Computed substitution series for a nanobody against a putative endonuclease from Bradyrhizobium

Target, putative endonuclease (possibly one domain of the full protein): MSDGAYLYVVKCSDESLYVGTTRTSLEARIAQHNAGTFAGYTHSRRPVQLIFSEWFDHVTDAIAAERKLKGWSRVKKLAFIRGDFTKLQTLAKRRS
Starting nanobody: QVQLQESGGGLVQAGGSLRLSCAASGRTSSIHSMGWFRQAPGKEREFVATIITFDGVTYYTDSVKGRFTISRDNAKNTVYLQMNSLKPDDTAVYYCAARLTGLRDPYKPENYQYWGQGTQVTVSS

Predicted structure:
């Protein structure tokens, strides 16, 4: 039985970024956000657009990555999801 | 599945311009970035430019900065490469490519999952 999950990032209607995880399909999860199924951050910021996803074979790894990514600034989040690892390394050196 | 179709290649004199186009069809919502690579005879396929779908940020190899511009028509799922001030060293087969994930850097051909057939660009002196 698969124990994996997606890590994903959506861009909200106010241009903010929301980081989440899902064990179900990404398409279904995005549809749930846009249908107003969740009462949290994305509800008042619909519609949301999926801009990044990555599968992790173990859900615990996806959750750990989610927590790390949530703690990053917008600039670091964007560098990460673009694959701009040179800039990400430069930005990481600026944190104390 | 994604299909990519290039157009716009040809023969041009040094100093001239060409505009390449790449139309994407199929499951285009999965595309994270689209870009261009080129391969000259006897050389490895090299990165030229890419554009990120979700925010339009662009990346270029150093040798084309200031001369080439990549752009995207969001409504048509089409990317363009405007190639100005062409040099004989730009002669190559130009390939359109699509990258499906942002976790891998955009500079390496192995990080692009779909490829066009290529279009020849020949710059005469």
């Amino acid at each position: 039985m698969s124990d994996g999950a997606y890590l994903y990032v959506v861009k909200c209607s106010d241009e903010s970024l929301y980081v989440g995880t899902t064990r179900t399909s990404l398409e279904a999860r995005i549809a749930q956000h846009n249908a107003g199924t969740f009462a949290g951050y994305t509800h008042s910021r619909r519609p949301v657009q999926l801009i990044f996803s990555e599968w992790f074979d173990h859900v615990t790894d996806a959750i750990a990555a989610e927590r790390k990514l949530k703690g990053w600034s917008r600039v670091k989040k964007l560098a990460f999801i673009r694959g701009d690892f040179t800039k990400l390394q430069t930005l990481a050196k600026r944190r104390s | 599945q994604v299909q990519l179709q290039e157009s716009g290649g040809g023969l041009v004199q040094a100093g001239g311009s060409l505009r390449l186009s790449c139309a994407a069809s199929g499951r285009t919502s999965s595309i994270h970035s689209m870009g261009w690579f080129r391969q000259a005879p006897g050389k490895e396929r090299e990165f030229v430019a890419t554009i990120i779908t979700f925010d339009g940020v662009t990346y270029y190899t150093d040798s084309v900065k200031g001369r080439f511009t990549i752009s995207r028509d969001n409504a048509k799922n089409t990317v363009y490469l405007q190639m100005n001030s062409l040099k004989p060293d730009d002669t190559a087969v130009y390939y359109c490519a699509a990258r499906l994930t942002g976790l891998r850097d955009p500079y390496k051909p192995e990080n692009y999952q779909y490829w066009g057939q290529g279009t020849q660009v020949t710059v005469s002196s």

Residues are numbered sequentially along each chain as shown, not by an antibody numbering scheme. Binding has not been measured for any design here; both the structures and the effects described come from computational prediction.

The site on the target combines strand residues (K11 and Q49 to E54), helix residues (E27, L78 and F80 to R82, then F85) and the loop pair G83 and D84. It offers a greasy surface built from I51, F52, L78, F80 and I81, with charge around it: positive at K11 and R82, negative at E27, E54 and D84. In the starting nanobody, CDR2 covers much of this surface. Binder F54 sits on I51, L78, I81 and R82, D55 forms a salt bridge with R82, I52 and V57 also lie against R82, and Y59 contacts and hydrogen-bonds D84. From CDR1, the H32 side chain hydrogen-bonds to the backbone of I51 and I81. From CDR3, the R99 side chain bonds to the backbone of R82, G102 pairs backbone to backbone with G83, and L103 rests on F52, E54 and F80. This design is the first current lead.

1. The L103T swap, in CDR3, is predicted to spare affinity for the target, and the current lead stays in place. L103 touches F52, E54 and F80; T103 has no steady contact with the target. Nearby, binder R104 gains a salt bridge with E54 and a contact with F80, while the backbone bond of G102 moves from G83 to S53. The new charge pairing may offset the lost greasy contact.

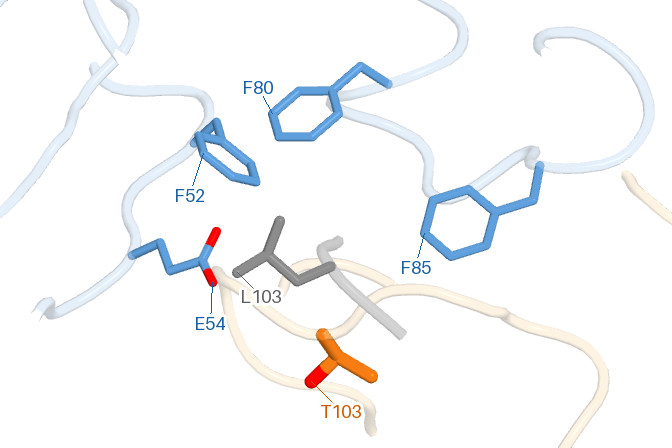
Close-up of L103T, with the old side chain in gray, the new one in orange and target residues F52, E54, F80 and F85 in blue. Each close-up shows one of several predicted models, with close polar atoms joined by dashes; the text follows the consensus of the predictions, so the two can differ.

2. Relative to the current lead, L103P is predicted to bind about the same, so the lead is again unchanged. P103 keeps the contacts with F52, E54 and F80 and adds F85. H32 now reaches R82 and P106 reaches G83, but F54 loses R82 and G102 loses its backbone bond to G83. Proline is still apolar, which may be why it can stand in for leucine here.

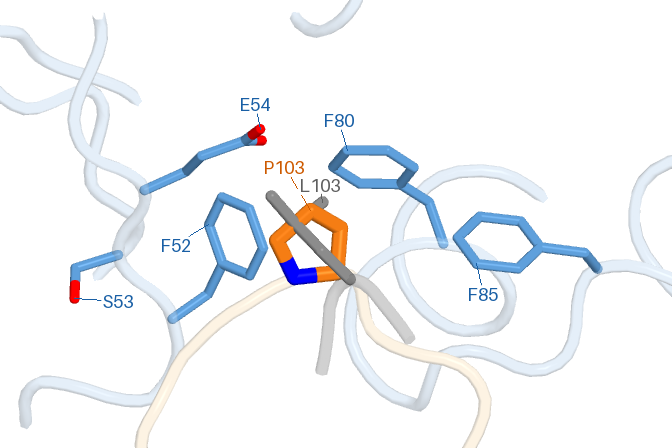
Close-up of L103P beside target residues F52, S53, E54, F80 and F85.

3. Introduced into the binder together, H32L in CDR1 and T101L in CDR3 give a predicted affinity that is greatly improved, and this mutant becomes the current lead. H32 gives up its hydrogen bonds to the backbone of I51 and I81, and L32 lies against R82 instead. T101 only grazes S53 and E54, whereas L101 settles on L50 and I51. R104 gains F85, and D105 takes over the backbone bond to G83 as G102 loses it; F54 no longer touches R82, nor L103 F52. A likely reason is the added greasy contact with L50 and I51, though the two swaps are not separated.

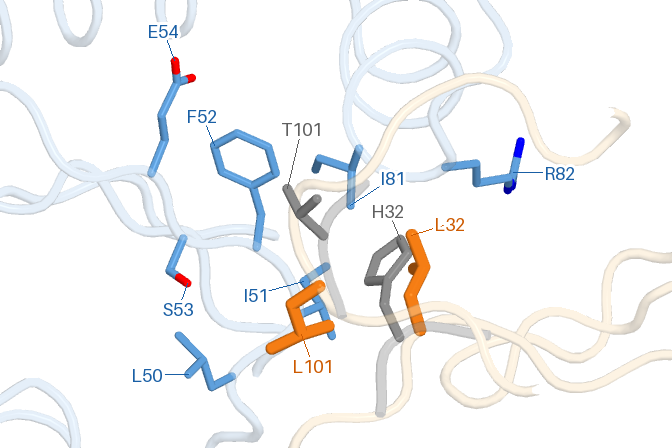
Close-up of H32L and T101L with target residues L50, I51, F52, S53, E54, I81 and R82.

4. My guess, following the prediction, is that I52A in CDR2 with L100N in CDR3 weakens binding greatly; the lead is kept. I52 lies against R82, while L100 has no steady contact to lose. The mutant has no reliable predicted pose, so its new contacts cannot be read. Alanine is much smaller than isoleucine and may cover R82 poorly, but L100N could contribute too.

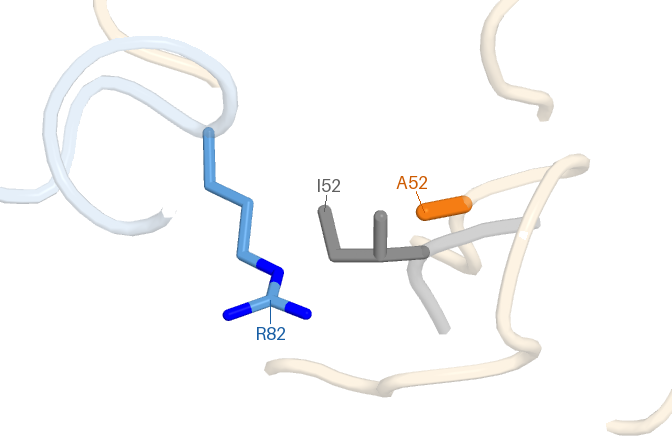
Close-up of I52A and target residue R82.

5. The paired V57F (CDR2) and R104Y (CDR3) mutations are predicted to compromise affinity for the target, and the mutant is not carried forward. F57 still lies against R82, as V57 does. R104 contacts F85, whereas Y104 only brushes R82 and G83. The larger ring at 57 thus gains no new partner, and the contacts explain the loss only thinly. Neither swap can be blamed alone.

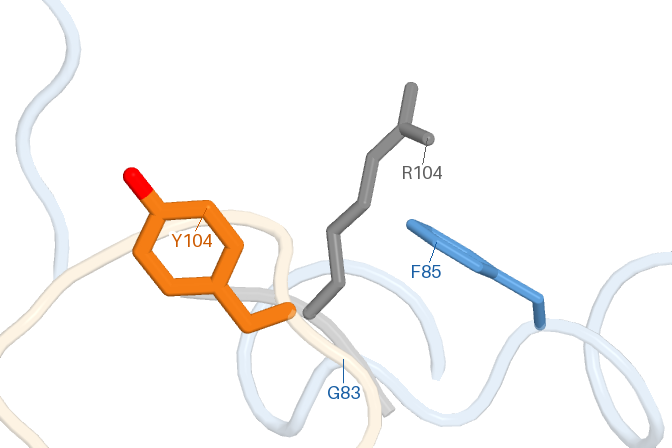
Close-up of R104Y with target residues G83 and F85.

6. Relative to the current lead, the mutant with L32N in CDR1 and L103V in CDR3 is predicted to bind worse, and the lead stands. L32 rests on R82; the N32 side chain instead hydrogen-bonds to the backbone of I81, much as H32 does in the starting design. L103 merely grazes G83 in this lead, and V103 makes no steady contact. F54 regains R82. The exchange of an apolar side chain for a polar one at 32 may be what costs affinity, but L103V is a confounder.

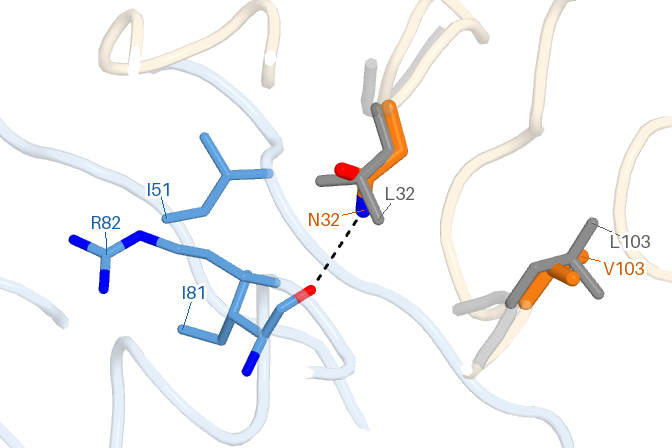
Close-up of L32N and L103V with target residues I51, I81 and R82.

7. Introduced into the binder, Y59G in CDR2 gives a predicted affinity that is severely compromised; the lead does not change. Y59 both hydrogen-bonds to D84 and lies against it, and G59 keeps neither contact. R104 also loses F85. Glycine has no side chain to replace the tyrosine ring and hydroxyl, which plausibly accounts for the drop. Because this swap is made alone, the effect belongs to position 59.

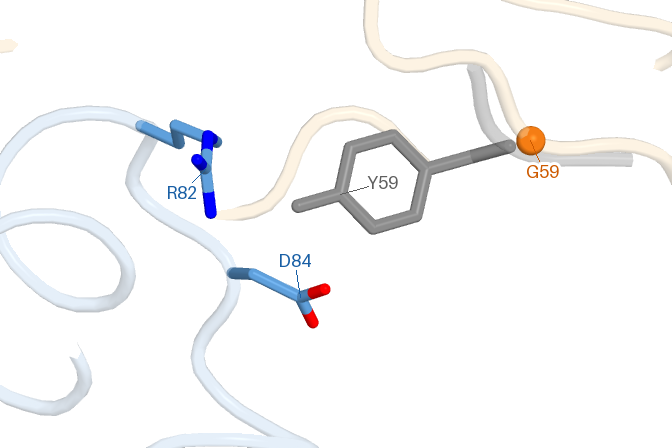
Close-up of Y59G with target residues R82 and D84.

8. My guess, again from the prediction, is that I52T in CDR2 with P106L in CDR3 weakens binding greatly, leaving the lead as it was. I52 rests on R82, and P106 only skims R82 and G83. No dependable pose is predicted for the mutant. Threonine is smaller and more polar than isoleucine, so it may be a poorer cover for R82, but this pair does not show which swap matters more.

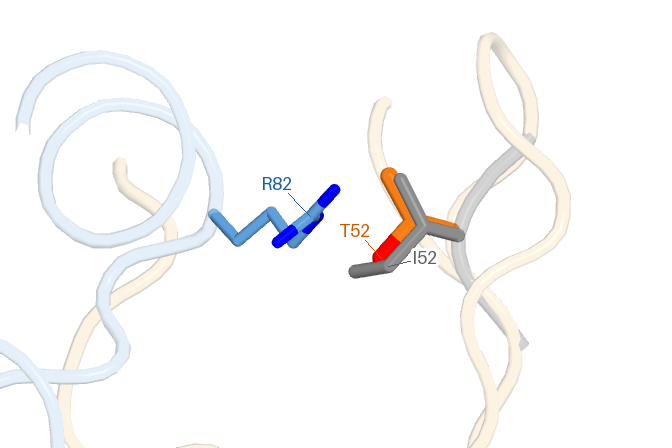
Close-up of I52T, the variant laid onto the earlier design's pose, with target residue R82.

9. The L32F (CDR1) and L101T (CDR3) mutations together are predicted to compromise affinity for the target severely, and the lead is retained. L32 contacts R82, and L101 contacts L50 and I51. The mutant's binding pose is too uncertain to assign contacts to F32 or T101. Threonine brings back a more polar side chain where leucine meets two greasy target residues, a plausible cause, though the bulkier F32 may share in it.

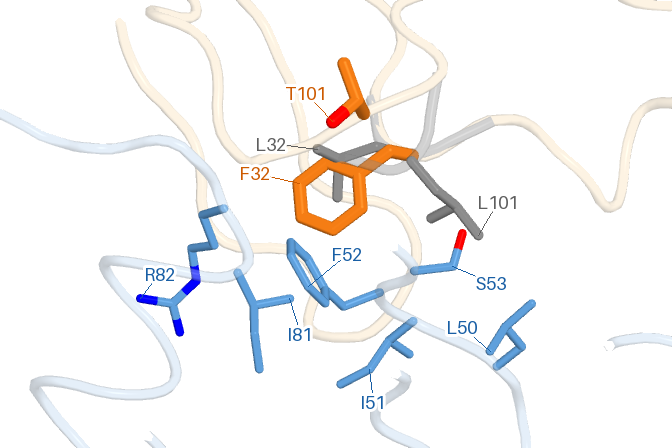
Close-up of L32F and L101T, the variant laid onto the earlier design's pose, with target residues L50, I51, F52, S53, I81 and R82.

10. Relative to the current lead, the mutant with I52G and F54V, both in CDR2, is predicted to bind far worse and is set aside. I52 covers R82. F54 rests on I51, L78 and I81, and its backbone hydrogen-bonds to K11. The prediction gives no trustworthy pose after the swaps. Both remove apolar bulk, glycine entirely at 52 and valine partly at 54, which may uncover the greasy patch. Their shares cannot be told apart.

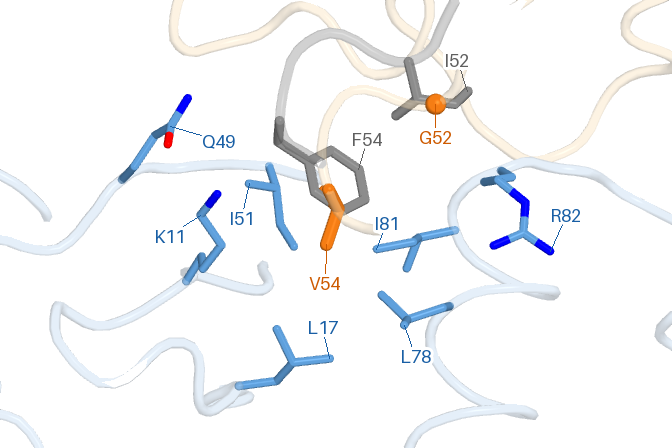
Close-up of F54V and I52G with target residues K11, L17, Q49, I51, L78, I81 and R82.

11. Introduced into the binder, D55I in CDR2 and D105T in CDR3 give a predicted affinity that is severely compromised, so the lead remains. D55 forms a salt bridge with R82, and D105 bonds backbone to backbone with G83. The mutant's pose is not predicted with confidence. Isoleucine has no charge to offer R82, the likeliest reason for the loss, but D105T cannot be cleared.

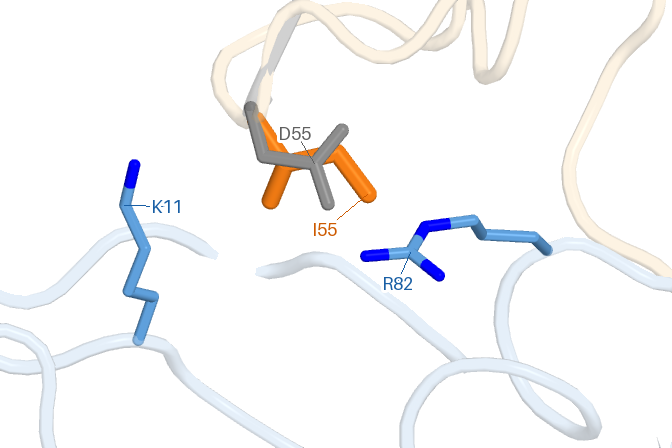
Close-up of D55I, the variant laid onto the earlier design's pose, with target residues K11 and R82.

12. My guess, as the prediction has it, is that L103Y with P106L, both in CDR3, leaves binding about unchanged, and the lead is not replaced. L103 grazes G83, and Y103 finds no steady contact. P106 skims R82 and G83, whereas L106 rests on G83 and D84 and bonds to G83 through its backbone. F54 and Y59 both gain R82, and D105 trades its backbone bond to G83 for contact with F85. The gains and losses may roughly cancel.

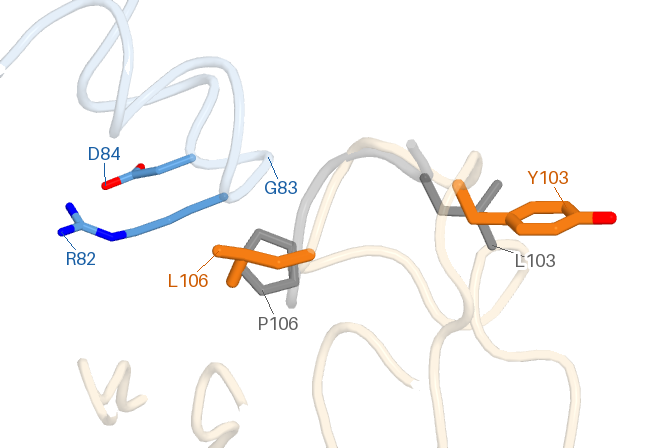
Close-up of P106L and L103Y with target residues R82, G83 and D84.

13. The L103P mutation in CDR3, now made alongside L32 and L101, is predicted to boost affinity for the target, and this mutant becomes the current lead. L103 only grazes G83, while P103 lies against F52, E54 and F80. L101 extends onto F52 and D105 gains F85; in exchange, R104 loses its firm contact with F85 and D105 its backbone bond to G83. Wider apolar contact probably explains the gain. The same swap is predicted to be neutral in the starting design, where L103 already touches F52, E54 and F80.

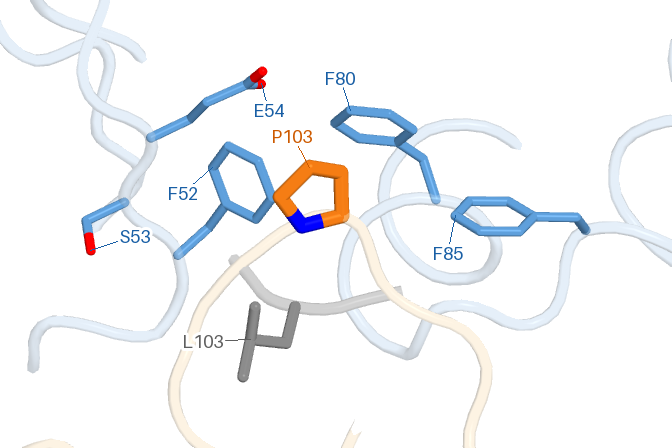
Close-up of L103P, the old binder laid onto the new pose, with target residues F52, S53, E54, F80 and F85.

14. Relative to the current lead, the mutant with I52P in CDR2 and P106L in CDR3 is predicted to bind far worse, and the lead stays. P52 still touches R82, as I52 does. L106 rests on G83 and D84 and gains a backbone bond to G83, while F54 and Y59 both add R82. These contacts look no poorer than before and do not explain the result.

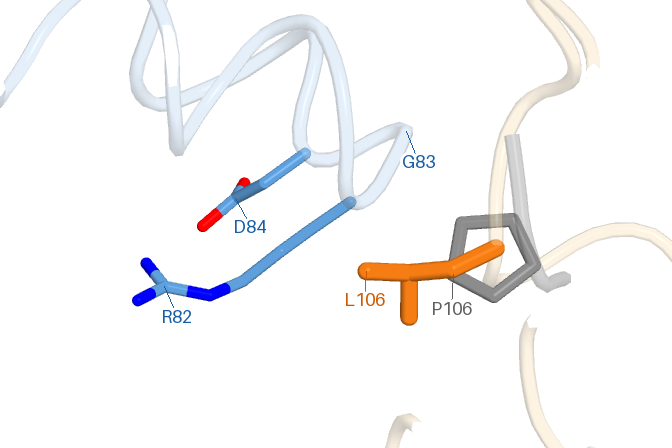
Close-up of P106L with target residues R82, G83 and D84.

15. Introduced into the binder, L101M and R104F, both in CDR3, give a predicted affinity that is severely compromised; the lead is unchanged. L101 rests on L50, I51 and F52, and R104 lightly touches R82, G83 and F85. The predicted pose is too unsure to show what replaces them. Methionine is also apolar, so greasiness alone does not explain the loss, and the effect of removing the charge at 104 is not isolated.

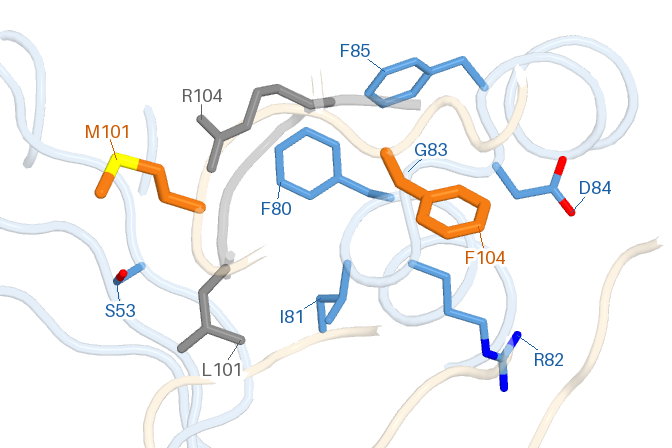
Close-up of L101M and R104F, the variant laid onto the earlier design's pose, with target residues S53, F80, I81, R82, G83, D84 and F85.

16. My guess, in line with the prediction, is that F54D in CDR2 with R104E in CDR3 weakens binding greatly, and the mutant is not adopted. F54 sits on I51, L78 and I81, with its backbone bonded to K11; R104 makes only light contacts with R82, G83 and F85. No reliable pose emerges for the pair. A charged aspartate is badly suited to a greasy patch, a probable cause, although R104E reverses a charge at the same time.

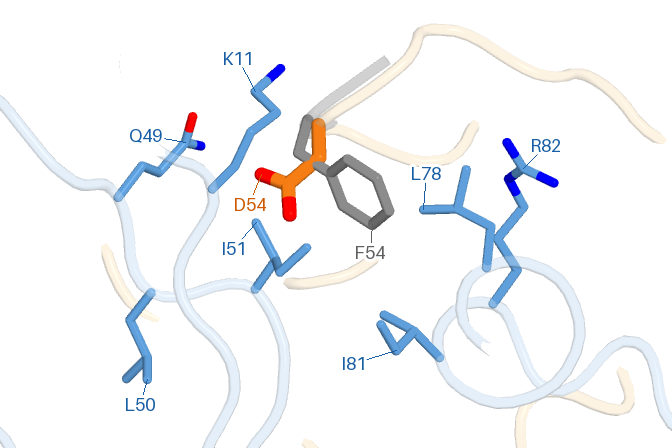
Close-up of F54D, the variant laid onto the earlier design's pose, with target residues K11, Q49, L50, I51, L78, I81 and R82.

The best design overall is therefore the mutant from paragraph 13, which carries H32L, T101L and L103P and is predicted to bind far better than the starting nanobody.

Final nanobody: QVQLQESGGGLVQAGGSLRLSCAASGRTSSILSMGWFRQAPGKEREFVATIITFDGVTYYTDSVKGRFTISRDNAKNTVYLQMNSLKPDDTAVYYCAARLLGPRDPYKPENYQYWGQGTQVTVSS

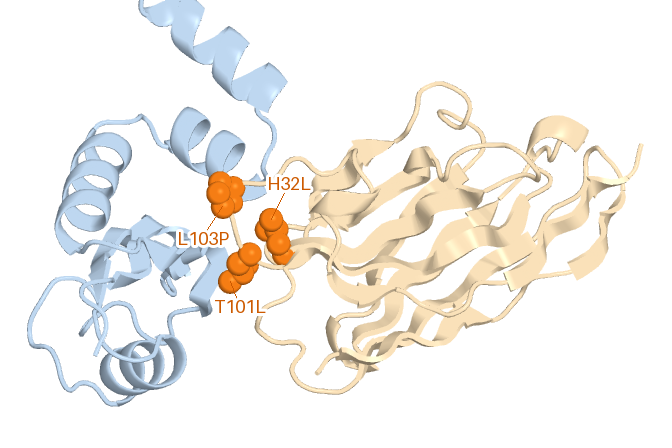
The whole final complex, with the target in pale blue, the binder in pale orange and the side chains that differ from the start as orange spheres.

The predictions favor a binder that covers the target's greasy surface while answering the charges beside it. At binder position 59, tyrosine is the clearest requirement: it meets D84, and its replacement by glycine is predicted to be costly on its own. At 54, a large aromatic side chain suits I51, L78 and I81; valine and aspartate both appear in mutants with much weaker predicted binding, though always with a second swap. At 52, isoleucine against R82 is best kept, since alanine, threonine, glycine and proline all accompany large predicted losses, again in pairs. At 55, an acid matches the positive charge of R82, with the same reservation.

In CDR3, leucine at 101 is favored against L50, I51 and F52, and neither threonine nor methionine looks like a safe substitute. Proline at 103 helps once L32 and L101 are present, but this position tolerates other side chains in some settings. Leucine is also the favored choice at 32, though it is never tested alone. What to avoid, on these predictions, is shrinking or charging the apolar side chains of CDR2, removing the acid that faces R82, or stripping the side chain that meets D84. Contacts alone are an incomplete guide, as the I52P mutant shows.